Editing a nanobody against a very-short-patch-repair endonuclease

The target is a very-short-patch-repair endonuclease from the Bacteroidota/Chlorobiota group.

Target sequence: MNRNTIIPYKTRMREVARQLRKEMPLSEVLLWQQLRNRKLGVQFHRQVPMEVFVVDFYCHELMLAIEVDGCSHENPQQAASDDERQRRLKAYGVEFIRIDDVDVKQNLDGVVRYIAGKVDKMKAKQECAG

Starting nanobody, numbered sequentially along the chain: QVQLVESGGGSVQAGGSLRLSCAASGYAFSRYTIGWFRQAPGKEREGVAALSVSNGITYYADSVKGRFTVSLDNAKNTVYLQMNSLKPEDTALYYCAAKEGRGVGRPVESEYDYWGQGTQVTVSA

All structures and binding outcomes here are computed predictions, not measurements.

1. Should asparagine in place of the binder's Tyr59 (CDR2), together with lysine in place of its Gly103 (CDR3), be avoided? Result: yes, predicted binding drops. In the starting template, Tyr59 rests against target Asn107 and Gly103 grazes target Asp103. The candidate has no reliable docked position. Losing the ring or adding a long side chain could be responsible, and this pair cannot tell us which.

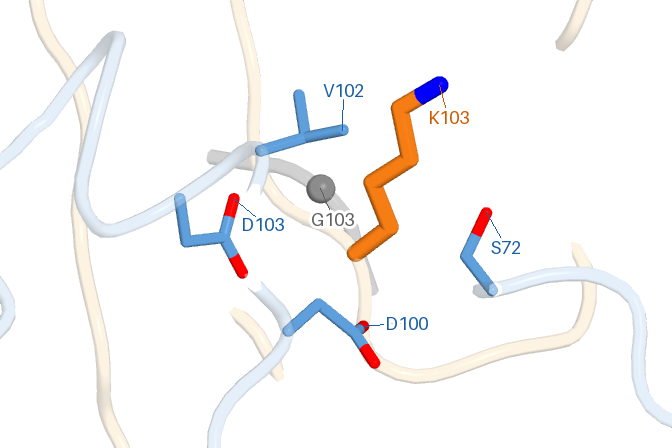
Lysine in place of binder Gly103 near target Asp100, Val102 and Asp103, with the old side chain gray, the new one orange and target residues blue. In every panel, a dashed line is a polar contact in that particular model; the text goes by what most predictions agree on, which may be fewer bonds.

2. Is tighter or looser binding expected with leucine in place of the binder's Arg102, in CDR3? Result: looser. The arginine forms a salt bridge with Asp100 on a target strand, whereas the candidate cannot be placed with confidence. Leucine has no polar group to offer that acid, which probably costs the loop an anchor.

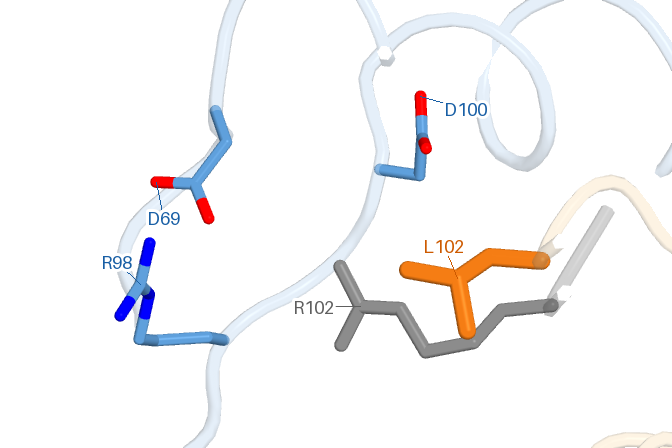
Leucine in place of binder Arg102, with target Asp69, Arg98 and Asp100.

3. Is predicted binding better with leucine in place of the binder's Ile57, in CDR2, or not? Result: better, yes. Isoleucine packs against Gly110 and Tyr114 on a target helix. Leucine keeps both contacts and adds target Asp103 and Val111. It is the same size but branches farther from the backbone, which seems to fit this largely nonpolar patch more closely. This candidate becomes the template.

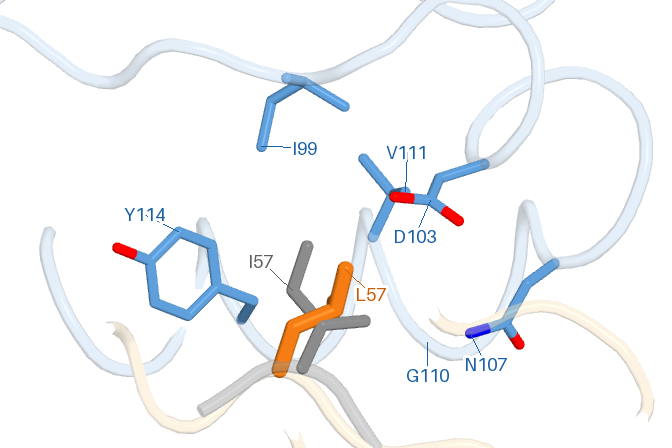
Leucine in place of binder Ile57, with target Asp103, Gly110, Val111 and Tyr114.

4. Is it true that aspartate in place of the binder's Tyr59, with phenylalanine in place of its Gly105 (CDR3), would leave predicted binding unaffected? Result: no, it would drop sharply. Tyr59 leans on target Asn107, while Gly105 lightly brushes target Asp103, Gln106 and Asn107. No dependable complex emerges after the edits. One removes a ring and the other may crowd the loop, but their effects cannot be separated.

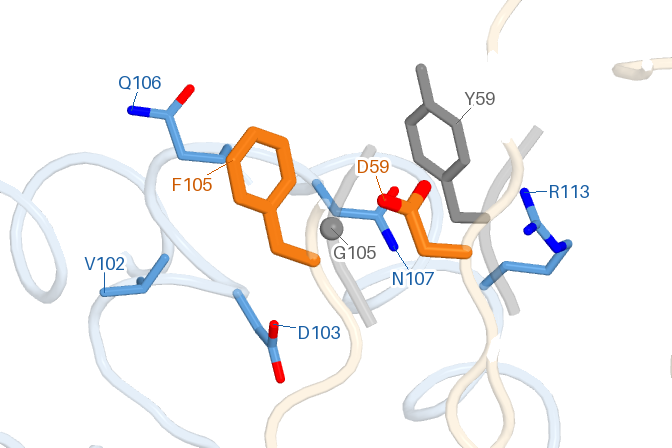
Aspartate in place of binder Tyr59 and phenylalanine in place of Gly105, with target Asp103, Gln106, Asn107 and Arg113.

5. Should serine in place of the binder's Val104, in CDR3, be avoided? Result: yes, modelled binding falls. Valine makes backbone hydrogen bonds with target Asp103 and Asn107. Serine only skims target Val102, Asp103 and Gln106, and the binder's Leu57 also loses its packing against target Tyr114. Since serine has the same backbone atoms, the branched valine side chain may be what holds the loop in position to bond.

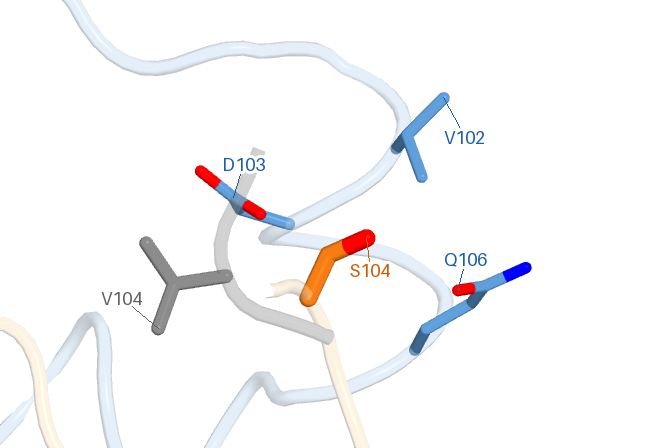
Serine in place of binder Val104, with target Val102, Asp103 and Gln106.

6. Is binding predicted to be tighter or looser with arginine in place of the binder's Leu57 and asparagine in place of its Arg102? Result: much looser. The template has Leu57 on the target's helical patch and Arg102 paired with target Asp100, while the candidate finds no convincing fit. A charge on a mostly nonpolar surface and a shorter reach toward the acid are both plausible causes, though neither is isolated.

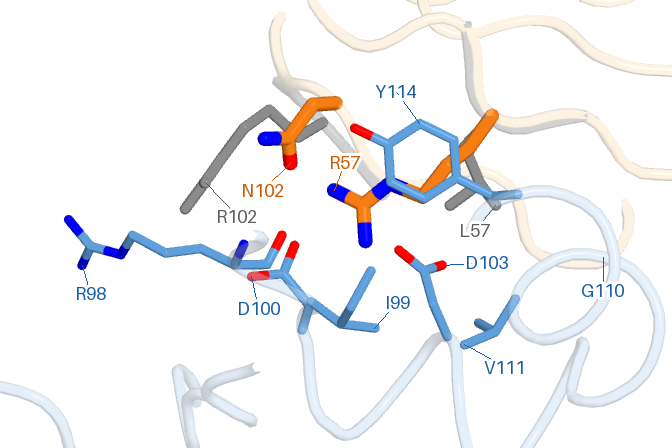
Arginine in place of binder Leu57 and asparagine in place of Arg102, overlaid on the template's pose, with target Asp100, Gly110, Val111 and Tyr114.

7. Is modelled binding better with phenylalanine in place of the binder's Asn55, in CDR2, or not? Result: not better, and in fact far worse. Asparagine makes only glancing contact with target Tyr114. Two aromatic rings might be expected to stack, yet the candidate's placement is uncertain. Perhaps there is too little room for a ring, although that one light contact does not explain so large a loss.

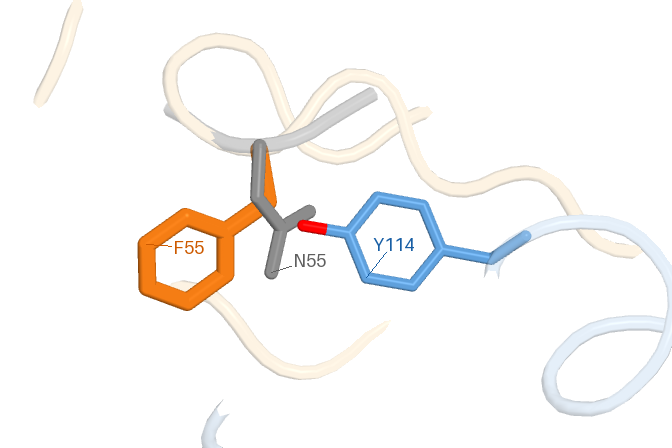
Phenylalanine in place of binder Asn55, overlaid on the template's pose, with target Tyr114.

8. Is it true that phenylalanine in place of the binder's Leu57 would leave computed binding unaffected? Result: no, it would fall steeply. Leucine nestles among target Asp103, Gly110, Val111 and Tyr114, and with phenylalanine no trustworthy arrangement is found. Both side chains are hydrophobic, so the likely problem is the size and rigid shape of the ring.

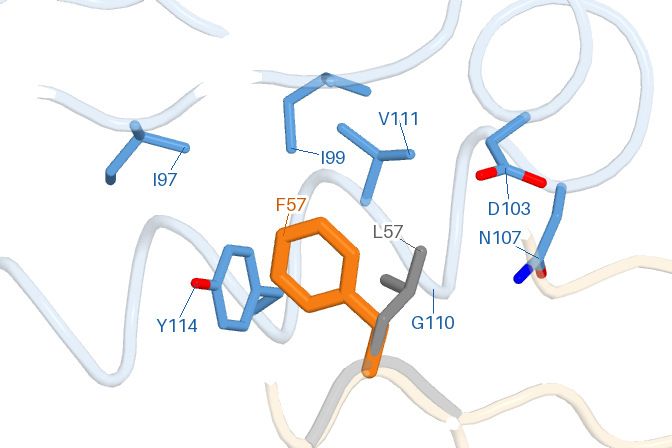
Phenylalanine in place of binder Leu57, overlaid on the template's pose, with target Asp103, Gly110, Val111 and Tyr114.

9. Should lysine in place of the binder's Gly103, this time alone, be avoided? Result: yes, predicted binding drops a long way. Glycine just touches target Asp100 and Asp103. Those acids look like partners for lysine, but the candidate does not dock reliably, suggesting that a long side chain cannot fit here. This edit could therefore account for the first candidate's loss, though the template has since changed.

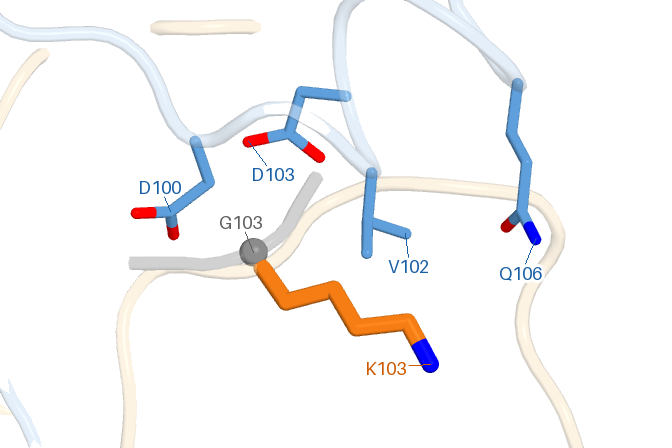
Lysine in place of binder Gly103, with target Asp100, Val102, Asp103 and Gln106.

10. Is tighter or looser binding expected with arginine in place of the binder's Lys99, in CDR3? Result: looser. The lysine has no lasting contact with the target and the edit preserves its charge, yet the modelled complex becomes uncertain. The contacts do not explain this; an indirect effect on loop shape is one possibility.

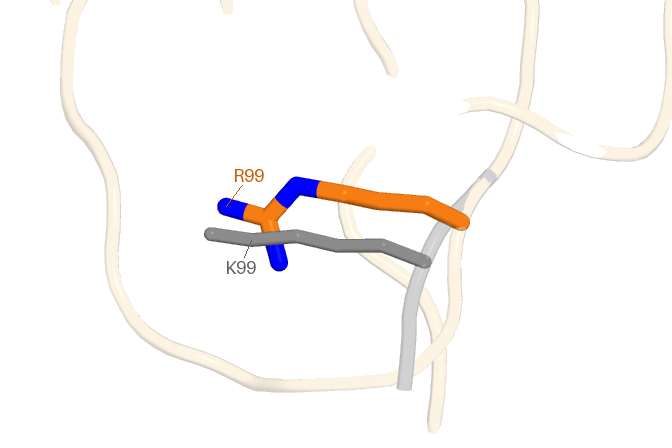
Arginine in place of binder Lys99, with no target residue close enough to be drawn.

11. Is predicted binding better with leucine in place of the binder's Tyr59, or not? Result: no, it is much worse. The tyrosine lies against Asn107 in a target loop, and the leucine candidate has no well-defined docking. Here position 59 is changed alone, and the loss suggests that hydrophobicity is not enough. Tyrosine's flat ring or its hydroxyl probably matters.

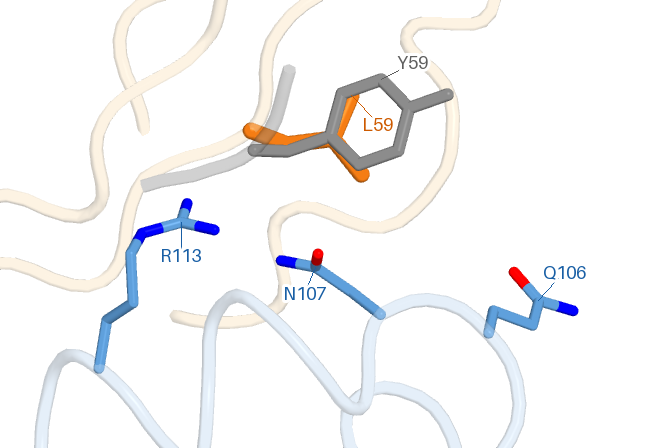
Leucine in place of binder Tyr59, with target Gln106, Asn107 and Arg113.

12. Is it true that threonine in place of the binder's Asn55, with proline in place of its Glu109 (CDR3), would leave predicted binding unaffected? Result: no, it would rise. Threonine packs against target Tyr114, which asparagine only grazed, while neither residue at binder position 109 steadily touches the target. Elsewhere, binder Arg102 gains a salt bridge with target Asp69, and binder Arg106 gains packing and a backbone hydrogen bond with target Gln106. Binder Val104 loses its bond to target Asn107. Compact threonine may suit the space beside the ring and proline may stiffen CDR3, but neither can be credited alone. Both edits enter the template.

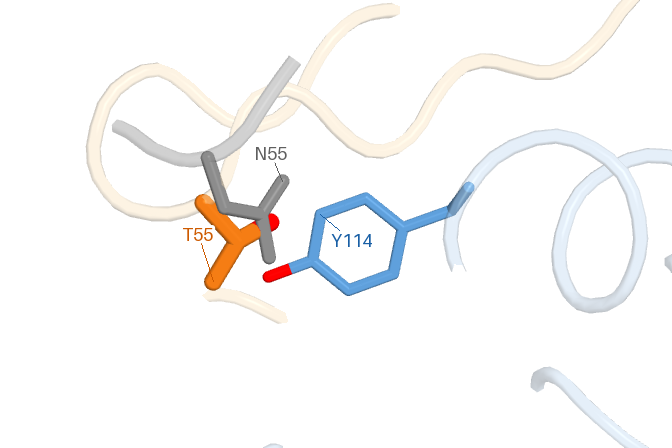
Threonine in place of binder Asn55, with target Tyr114.

13. Should tyrosine in place of the binder's Arg102 be avoided? Result: not necessarily; it is predicted to be about neutral. Arginine forms salt bridges with target Asp69 and Asp100, but also presses against the like-charged target Arg98. Tyrosine instead hydrogen-bonds to Asp69 and packs against target Ser72, Ile99 and Asp100. These contacts, and relief from repulsion, may offset the lost salt bridges. Given leucine's earlier result, reach and a polar tip seem to matter more than charge itself. The template keeps arginine.

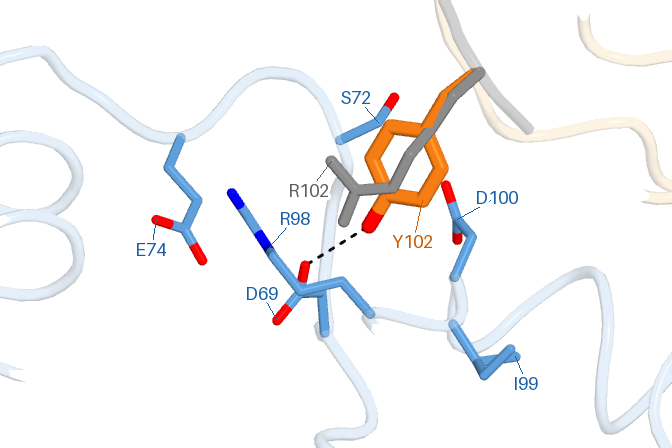
Tyrosine in place of binder Arg102, with target Asp69, Ser72, Arg98, Ile99 and Asp100.

14. Is modelled binding tighter or looser with arginine in place of the binder's Gly103? Result: far looser. Glycine's light contacts with target Asp100 and Asp103 give way to a complex that cannot be modelled confidently. As with lysine, opposite charge apparently cannot make up for a side chain too long for the space.

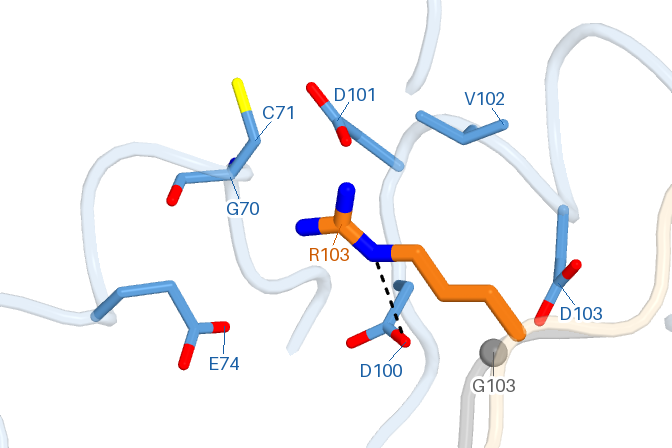
Arginine in place of binder Gly103, with target Glu74, Asp100, Val102 and Asp103.

15. Is predicted binding better with serine in place of the binder's Gly103, or not? Result: better, by a large margin. Where glycine only brushes target Asp100 and Asp103, serine forms a hydrogen bond with Asp100. It appears small enough to fit where lysine and arginine do not, while still offering the acid a hydroxyl. The edit is carried forward.

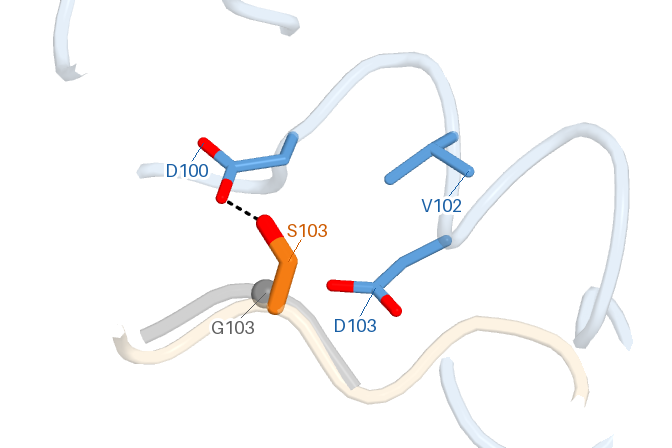
Serine in place of binder Gly103, with target Asp100, Val102 and Asp103.

This last candidate is the best overall, with a confidently modelled interface and much better predicted binding than the starting nanobody. It carries threonine in place of Asn55, leucine in place of Ile57, serine in place of Gly103 and proline in place of Glu109.

Final sequence: QVQLVESGGGSVQAGGSLRLSCAASGYAFSRYTIGWFRQAPGKEREGVAALSVSTGLTYYADSVKGRFTVSLDNAKNTVYLQMNSLKPEDTALYYCAAKEGRSVGRPVPSEYDYWGQGTQVTVSA

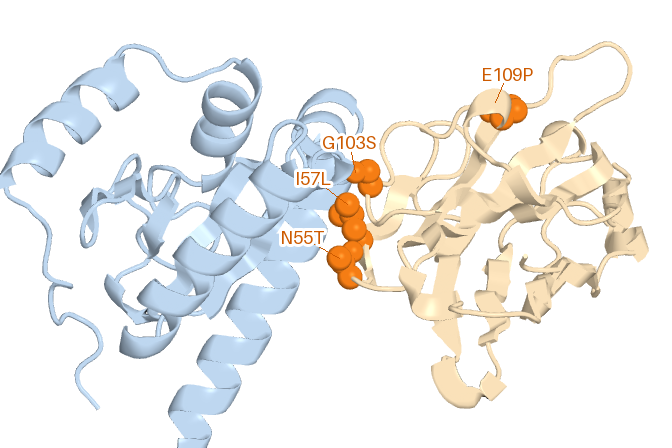
The whole final complex, with the target pale blue, the binder pale orange and the side chains that differ from the start as orange spheres.

What does this target want from a binder? On the target helix bearing Gly110, Val111 and Tyr114, the predictions favor a medium-sized aliphatic side chain, leucine, at binder position 57. They also favor keeping binder Tyr59 against target Asn107. Nearby contacts are present but untested by edits: binder Thr58 hydrogen-bonds to target Asn107 and Arg113, and framework Tyr60 and Lys65 meet target Arg113 and Asp109, respectively.

At the target's acidic Asp69 and Asp100, the predictions favor a long side chain with a polar tip at binder position 102, either arginine or tyrosine, and a small hydrogen-bond donor, serine, at 103. Binder Val104 and Gly105 then make backbone bonds with target Asp103, and binder Arg106 engages target Gln106. Thr55 and Pro109 in the binder are supported only as a pair.

The predictions argue against phenylalanine at binder positions 55 and 57, leucine at 59 or 102, long basic side chains at 103, serine at 104 and arginine at 99. In general, they favor side chains sized to the available space over added bulk or charge.